# Designing a minibinder for YtxJ

The target is the bacillithiol system redox-active protein YtxJ from a Planctomycetota bacterium, possibly just one domain of it.

Target sequence: MPRSRAAAKLRGMTTRRITTKHEYEASFQAPLFLLFKHSPTCPISARAFREYEIFAAAHADVPTAWVHVIDERPLARDASARTGVEHQSPQALLLAHGKAVWNASHDAISRTSLAAACGAQRS

Starting binder, 86 residues: SLKSIIIRFLDKIEDAILDAMDEALENQGGAGSNYSSYSVYRRYYDYYRNGRRDDDAEEINPPIAALAALLVLISRLYEIIERLFD

The predicted pose of the binder on its target:
Amino acid sequence: MPRSRAAAKLRGMTTRRITTKHEYEASFQAPLFLLFKHSPTCPISARAFREYEIFAAAHADVPTAWVHVIDERPLARDASARTGVEHQSPQALLLAHGKAVWNASHDAISRTSLAAACGAQRS
Amino acid sequence: SLKSIIIRFLDKIEDAILDAMDEALENQGGAGSNYSSYSVYRRYYDYYRNGRRDDDAEEINPPIAALAALLVLISRLYEIIERLFD
């Protein structure tokens, strides 16, 4: 069971979960956006998500949010259809003006690889 | 790597199972169903992994229940692969 509403609000302050189509569409309109696909009950996804959270905390200047690959499955599938990147979970998609310019899945997702990808886009 | 290939294969199987479950849930209750794929999967995850039984464990459509059990099996396969290759 989820914790109280206060606990859920605190978790949302570290990394934001996309739950609506409006929030999702906004990620594709930004000049740069890191979209993370996460499955909270999967240990591989949980490991990658911890790395993503560390990255996000250290790089507040990078717009980012994550989508629950099971509960928001239509959005997760749409991301693959739009970008042409085969769906994986966990998966990080770096979007520049709505196009995936970098992606990584599973063990390839780390605070280091995320930082390198975002740095390459801003050079 | 062999690990990455196996995990990508499991991702495809998980994706196909979720497709089937999404379709089955849509057909059963339409847009107004109180059940989502995650809520069904989570119930079976808790039962198989933690031994807990939800108070509303009354009849779920047997095909949907079977699909949820397969998703839990996939989650255990992910754990096994992680341990074997790390």
């Amino acid at each position: 069971m989820p914790r109280s509403r206060a606990a859920a609000k605190l978790r949302g302050m570290t990394t934001r979960r996309i739950t609506t189509k409006h929030e999702y569409e906004a990620s594709f309109q930004a000049p740069l956006f890191l979209l993370f696909k996460h499955s909270p009950t999967c240990p591989i996804s949980a490991r990658a998500f911890r790395e993503y959270e560390i990255f996000a905390a250290a790089h507040a200047d990078v717009p980012t949010a994550w989508v629950h690959v099971i509960d928001e499955r239509p959005l997760a599938r749409d991301a693959s259809a739009r970008t042409g990147v085969e769906h994986q979970s966990p998966q990080a998609l770096l979007l520049a003006h709505g196009k995936a310019v970098w992606n990584a899945s599973h063990d390839a997702i780390s605070r280091t690889s995320l930082a390198a990808a975002c740095g390459a886009q801003r050079s | 790597s062999l690990k990455s290939i196996i995990i990508r294969f499991l991702d495809k199987i998980e994706d196909a199972i979720l497709d089937a479950m999404d379709e089955a849930l849509e057909n059963q209750g339409g847009a107004g169903s109180n059940y989502s794929s995650y809520s069904v999967y989570r119930r079976y995850y808790d039962y198989y992994r933690n031994g807990r039984r939800d108070d509303d464990a009354e009849e779920i459509n047997p095909p949907i229940a079977a699909l949820a059990a397969l998703l839990v099996l996939i989650s255990r396969l992910y754990e096994i692969i992680e341990r074997l290759f790390d």

The site on the target spans helical residues (Pro43, Ile44, Arg47, Arg73, Arg77), strand residues (His68, Ser105) and loops (Thr41, Cys42, Ile70, Asp71, Glu86, Gln88, Ser89, His106, Asp107).

The structures are computer models, so read every effect on binding as a prediction, not a measurement. Each variant is made from and compared with the template, the best design so far. All swaps are in the binder.

## 1. Asp86 to Gln

Asp86, at the binder's tail, forms a salt bridge with target Arg47. What happens with neutral Gln?

Prediction: The modelled interaction holds about level, and the template stays. Gln86 finds no steady partner, so this terminal bridge appears dispensable.

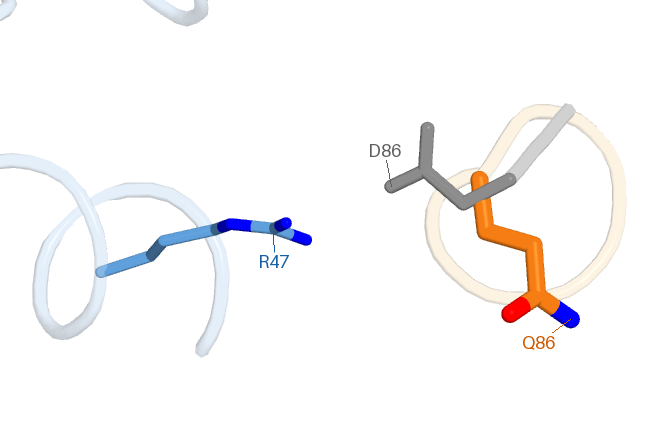
Asp86 to Gln beside target Arg47, with the old side chain gray, the new one orange and target residues blue. Dashes in these pictures mark polar contacts in a single prediction; the text follows the consensus of the predictions, so the two can differ.

## 2. Asp46 to Asn

Asp46, in helix 2, has no steady contact with the target. Does removing its charge matter?

Prediction: Predicted affinity is essentially unchanged. Asn46 makes no lasting contact either, which probably explains why. The template stays.

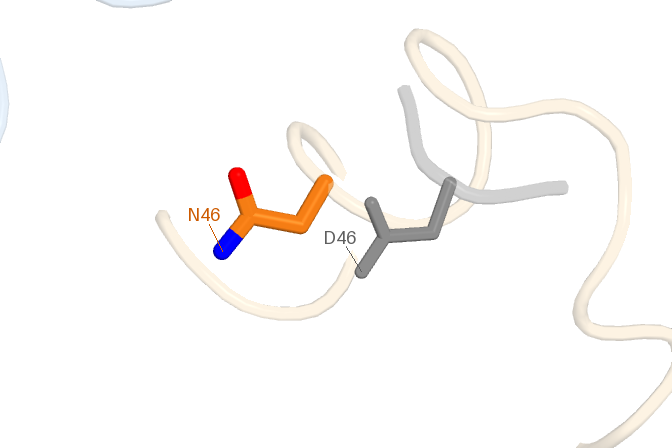
Asp46 to Asn, with the old binder overlaid on the new pose and no target residue near enough to draw.

## 3. Tyr78 to Phe

Tyr78, in helix 3, rests against target Cys42 and Ile44. What does removing its hydroxyl do?

Prediction: There is no clear predicted gain or loss, so Tyr remains. Phe78 keeps both contacts, suggesting that the ring does the work.

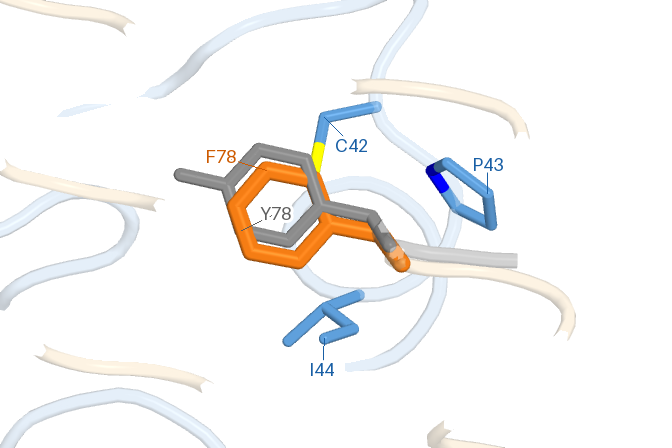
Tyr78 to Phe with target Cys42, Pro43 and Ile44.

## 4. Glu82 to Gln

Glu82, in helix 3, pairs with target Arg47 but also lies near the negative target Asp107. How does Gln fare?

Prediction: The swap is expected to leave affinity about the same and is not kept. Gln82 lies against target Pro43, Ile44 and Arg47. Losing an attraction and a repulsion together may roughly cancel out.

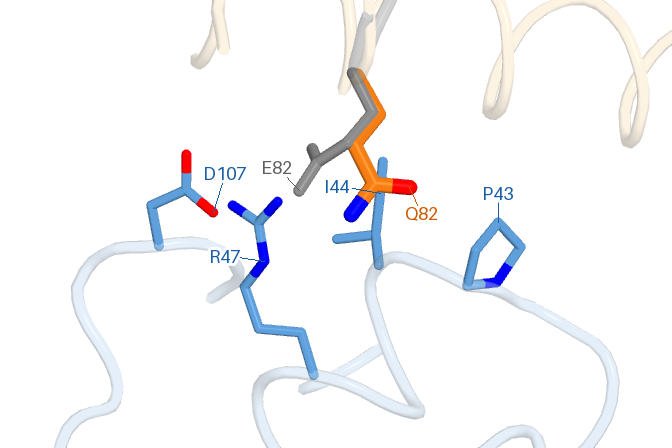
Glu82 to Gln among target Pro43, Ile44, Arg47 and Asp107.

## 5. Glu79 to Tyr

Glu79, in helix 3, leans on target Pro43. What does an aromatic ring do here?

Prediction: Modelled binding barely moves, and the template stays. Tyr79 has no steady contact, and binder Ser36 loses its hydrogen bond to target Asp71. Neither interaction seems essential.

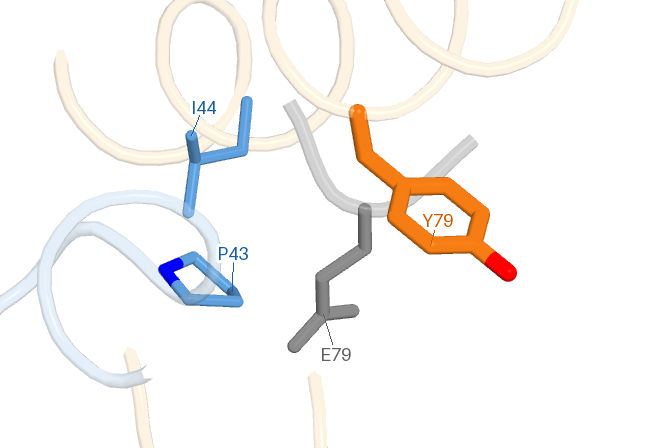
Glu79 to Tyr near target Pro43 and Ile44.

## 6. Asp22 to Arg

Asp22, in helix 1, forms a salt bridge with target Arg73. What follows from reversing its charge?

Prediction: Predicted affinity falls, and the swap is dropped. The variant cannot be placed reliably on the target, so its contacts are unknown. Repulsion from target Arg73 is a plausible cause.

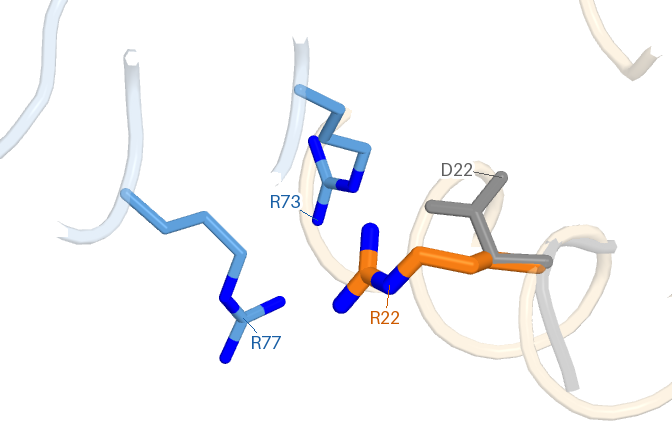
Asp22 to Arg, overlaid on the earlier design's pose, near target Arg73 and Arg77.

## 7. Asp11 to Asn

Asp11, in helix 1, hydrogen-bonds to target His106 and the backbone of target Ser89. How does its neutral counterpart compare?

Prediction: The modelled interaction gets stronger, and this variant becomes the template. Asn11 keeps the Ser89 bond, though the His106 bond is absent in this model, and binder Glu82 no longer sits close to target Asp107. An amide can both donate and accept hydrogen bonds, and may cost less to bury than a charge.

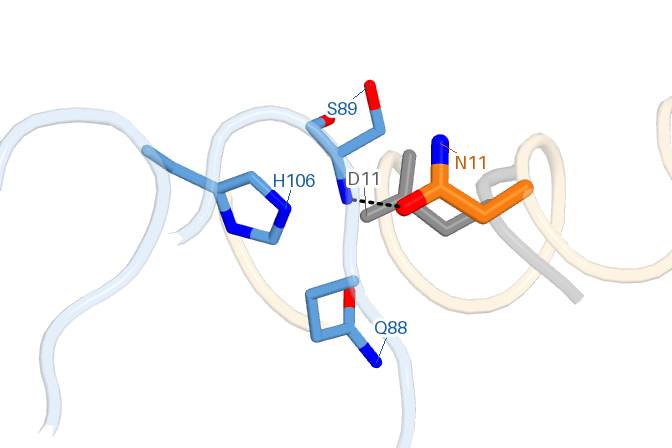
Asp11 to Asn with target Gln88, Ser89 and His106.

## 8. Ile7 to Phe

Ile7, in helix 1, nestles against target Ile44 and His106. What does a larger hydrophobic group change?

Prediction: Expected affinity is about the same, so Ile stays. Phe7 touches the same pair, and binder Arg8 gains a salt bridge with target Glu86. The spot seems to tolerate extra bulk without rewarding it.

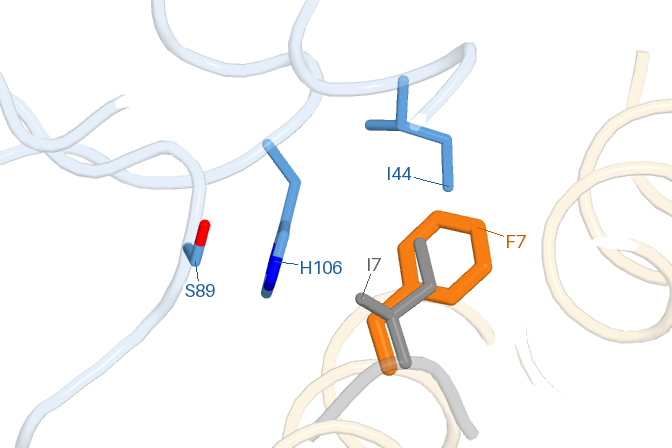
Ile7 to Phe with target Ile44, Ser89 and His106.

## 9. Ser4 to Glu

Ser4, in helix 1, only grazes target His106. What happens with a longer, acidic side chain?

Prediction: This swap is expected to enhance affinity and enters the template. Glu4 both lies against His106 and hydrogen-bonds to it, probably because it has the reach that Ser lacks.

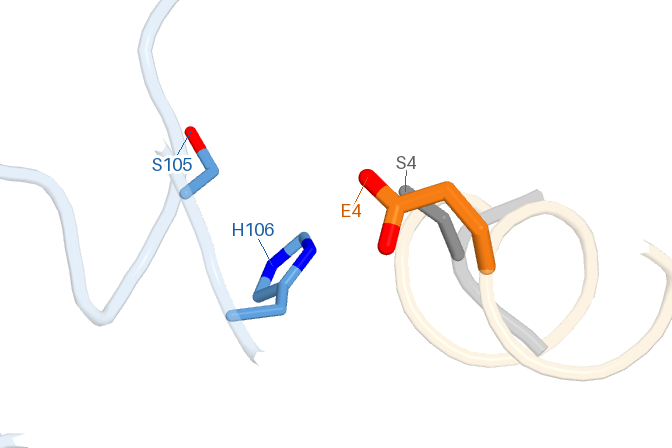
Ser4 to Glu beside target Ser105 and His106.

## 10. Asn11 to Thr

In the current template, Asn11 hydrogen-bonds to both target His106 and the target Ser89 backbone. How does Thr compare?

Prediction: The result is a predicted loss, so Asn stays. Thr11 merely brushes target His87 and Gln88, and binder Tyr78 loses a contact with target Pro43. Thr's short, branched side chain probably cannot reach the partners available to Asp and Asn.

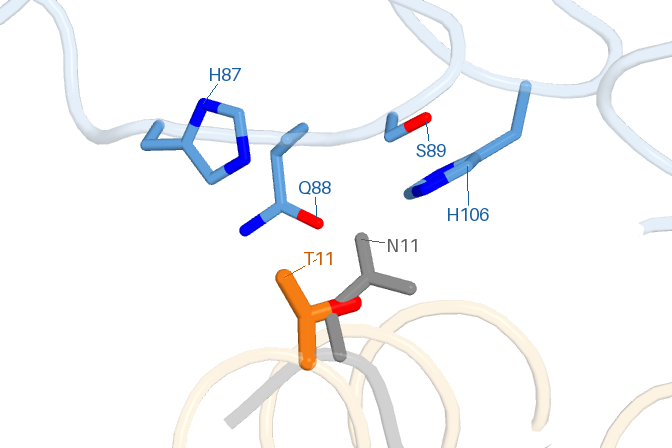
Asn11 to Thr with target His87, Gln88, Ser89 and His106.

## 11. Glu4 to Ile

Glu4 rests on target His106 and hydrogen-bonds to it. What does a purely hydrophobic residue do?

Prediction: Predicted affinity falls sharply, and Glu stays. Ile4 makes no steady contact. Binder Arg8 gains a bridge to target Glu86, and binder Tyr38 picks up a contact with target Thr41 as binder Tyr45 loses one. Position 4 appears to need both reach and a polar tip.

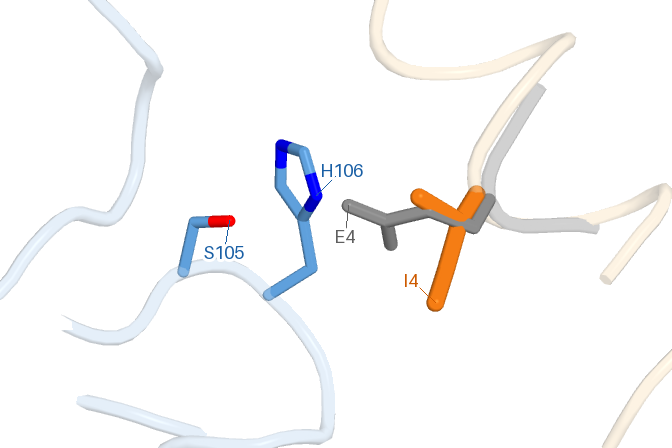
Glu4 to Ile beside target Ser105 and His106.

## 12. Asp19 to Pro

Asp19, in helix 1, forms salt bridges with target Arg73 and Arg77. What is the effect of Pro?

Prediction: The modelled interaction gets much weaker, and the swap is discarded. No trustworthy pose emerges. Pro removes the charge and tends to break helices, and either could be responsible.

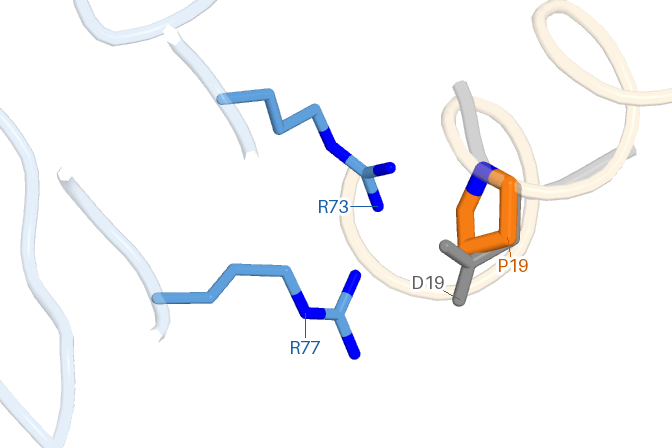
Asp19 to Pro, overlaid on the earlier design's pose, near target Arg73 and Arg77.

## 13. Ile7 to Leu and Asp22 to Glu

In helix 1, Ile7 touches target Ile44 and His106, while Asp22 pairs with target Arg73. How do two conservative swaps fare together?

Prediction: Predicted affinity rises, and both join the template. Leu7 keeps the same partners, while Glu22 retains the bridge and also lies along Arg73. Binder Lys3 and Asn11 gain packing against target Asp107 and Gln88 respectively, though binder Asp15 loses a bridge to target Arg77. A closer fit may be the reason, but neither swap can be credited alone.

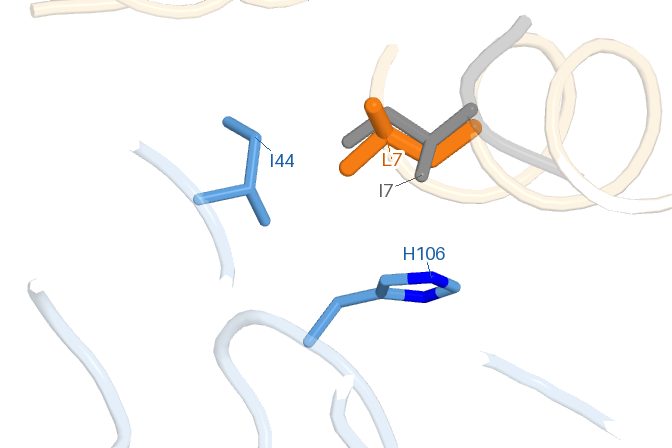
Ile7 to Leu with target Ile44 and His106.

## 14. Leu18 to Asp

Leu18, in helix 1, sits against target Ile70 and Arg73. What happens with another acid near the target's arginines?

Prediction: A large predicted loss follows, so Leu stays. Asp18 forms salt bridges and backbone hydrogen bonds with target Arg73 and Arg77, but the binder sits in a different pose. The new bridges apparently cannot replace the hydrophobic contact with Ile70.

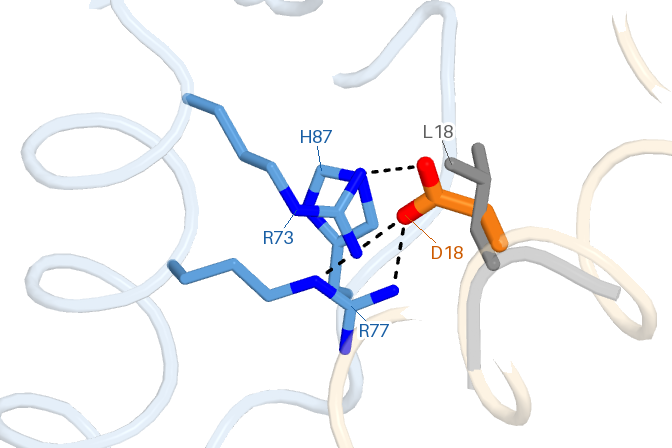
Leu18 to Asp, with the old binder overlaid on the new pose, near target Arg73, Arg77 and His87.

## 15. Arg76 to Ile

Arg76, in helix 3, makes no steady contact with the target. Does changing it to Ile matter?

Prediction: The modelled interaction gets stronger, and Ile76 enters the template. It has no steady target contact either. Elsewhere, binder Asp15 regains target Arg77 and binder Tyr41 gains packing against target Thr41, while binder Asn11 loses its contact with target Gln88. The effect seems indirect, and the contacts do not establish its cause.

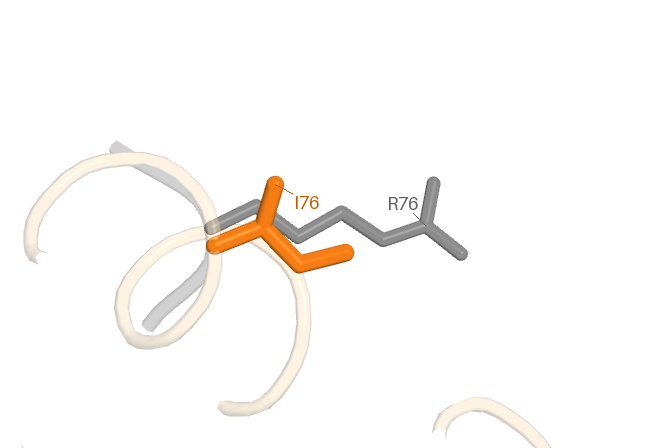
Arg76 to Ile, with no target residue near enough to draw.

## 16. Arg8 to Lys

Arg8, in helix 1, lies against target Gln88. How does Lys compare?

Prediction: Predicted affinity holds steady, and Arg remains. Lys8 makes the same contact, suggesting that either long, basic side chain serves.

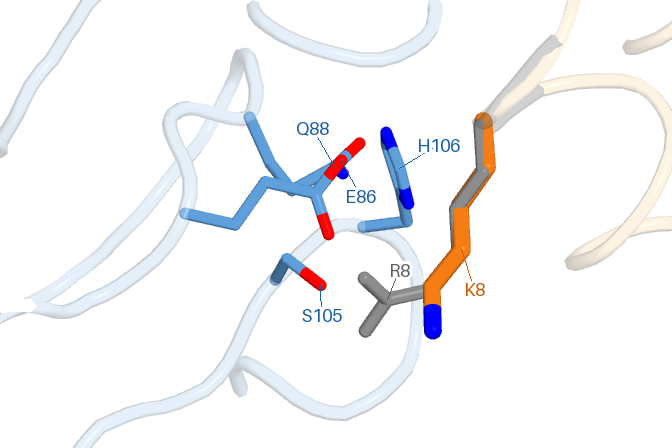
Arg8 to Lys with target Glu86, Gln88, Ser105 and His106.

## 17. Glu14 to Gln and Tyr45 to Phe

Glu14, in helix 1, skims target Ile70, and Tyr45, in helix 2, rests on target Thr41. What does this pair of swaps do?

Prediction: The pair is expected to reduce affinity greatly, and neither is kept. Both new residues preserve the old contacts, but binder Asn11 trades its bonds to target Ser89 and His106 for a bond to the target His87 backbone and contact with target Gln88. Binder Tyr78 also loses target Pro43. The disruption at Asn11 may explain the loss, though which swap causes it is unresolved.

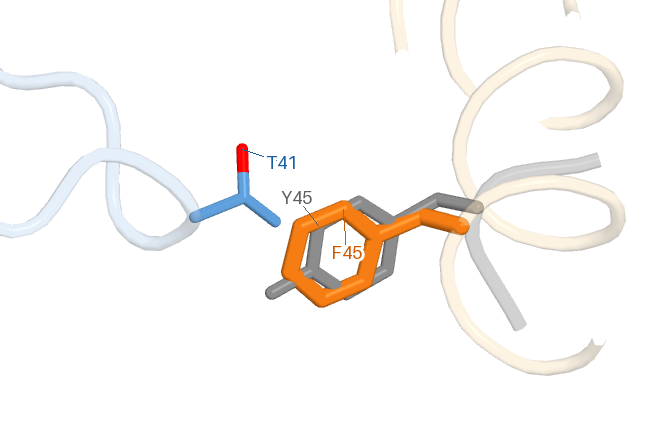
Tyr45 to Phe beside target Thr41.

## 18. Ser36 to His

Ser36, in a binder loop, now touches target Asp71 only lightly. What does a bulkier residue do?

Prediction: Predicted affinity drops steeply, so Ser stays. His36 has no steady contact, and binder Tyr41 and Arg42 both lose their packing against target Thr41. The ring may disturb how the loop positions helix 2.

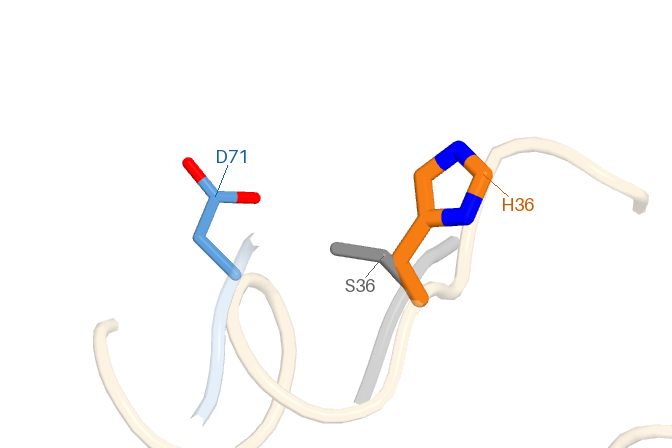
Ser36 to His near target Asp71.

## 19. Tyr45 to Lys and Ala57 to Glu

Tyr45 rests on target Thr41, while Ala57, in a loop, has no steady target contact. What happens when both become charged?

Prediction: Modelled binding gets far weaker, and the template stays. Neither new residue holds a contact. Binder Tyr41 loses its hydrogen bond and packing with target Thr41, and binder Leu18 loses target Ile70, although binder Asn11 gains target Gln88. Loosening around Thr41 is a plausible cause, but the two swaps cannot be separated.

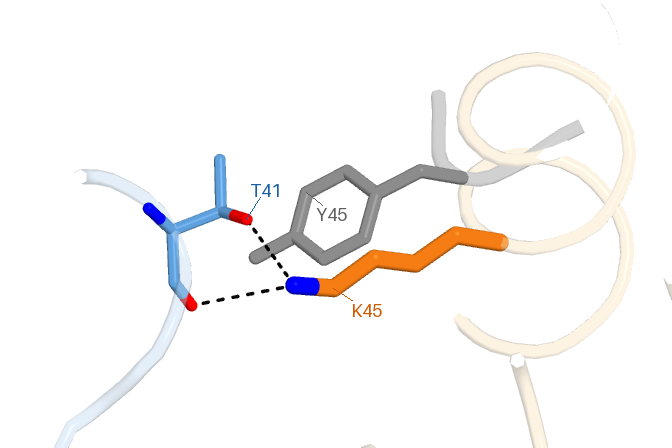
Tyr45 to Lys near target Thr41.

## What this target wants from a binder

The best design is variant 15, which carries Ser4 to Glu, Ile7 to Leu, Asp11 to Asn, Asp22 to Glu and Arg76 to Ile. It shows a large predicted gain over the start, and its interface is modelled with confidence.

Final sequence: SLKEIILRFLNKIEDAILDAMEEALENQGGAGSNYSSYSVYRRYYDYYRNGRRDDDAEEINPPIAALAALLVLISILYEIIERLFD

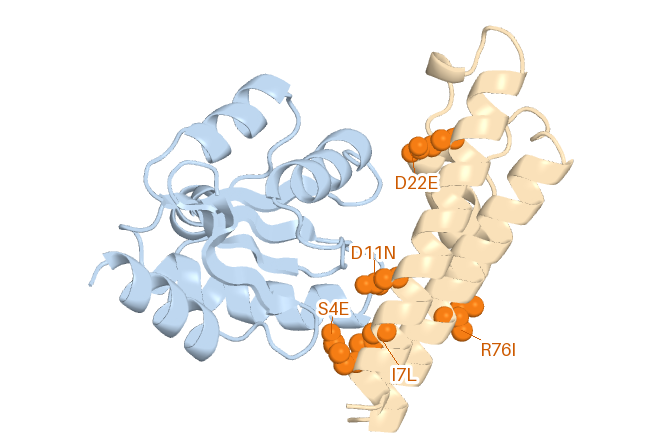
The whole final complex, with the target pale blue, the binder pale orange and side chains that differ from the start as orange spheres.

The predictions favor an interface led by binder helix 1. Position 4 suits a long hydrogen-bonding side chain, Glu, facing target His106. Position 11 prefers the neutral amide of Asn, which bonds to target His106 and the Ser89 backbone in the final model. Hydrophobic residues suit position 7, against target Ile44, and position 18, against target Ile70. Acids at 15, 19 and 22 meet target Arg73, with the first two also reaching target Arg77, although position 15 is never varied.

In helix 2, the models favor keeping Tyr41, Arg42 and Tyr45 around target Thr41, with small Ser36 in the preceding loop. Helix 3 looks more forgiving: either Tyr or Phe serves at 78, and the acids at 79, 82 and tail position 86 can each be replaced with little predicted effect. Ile is favored over Arg at 76 despite having no steady target contact.

The predictions argue against Ile at 4, Thr at 11, Asp at 18, Pro at 19, Arg at 22 and His at 36, and against the paired swaps involving Tyr45. New salt bridges alone do not ensure a predicted gain, particularly when they come at the cost of existing packing or hydrogen bonds.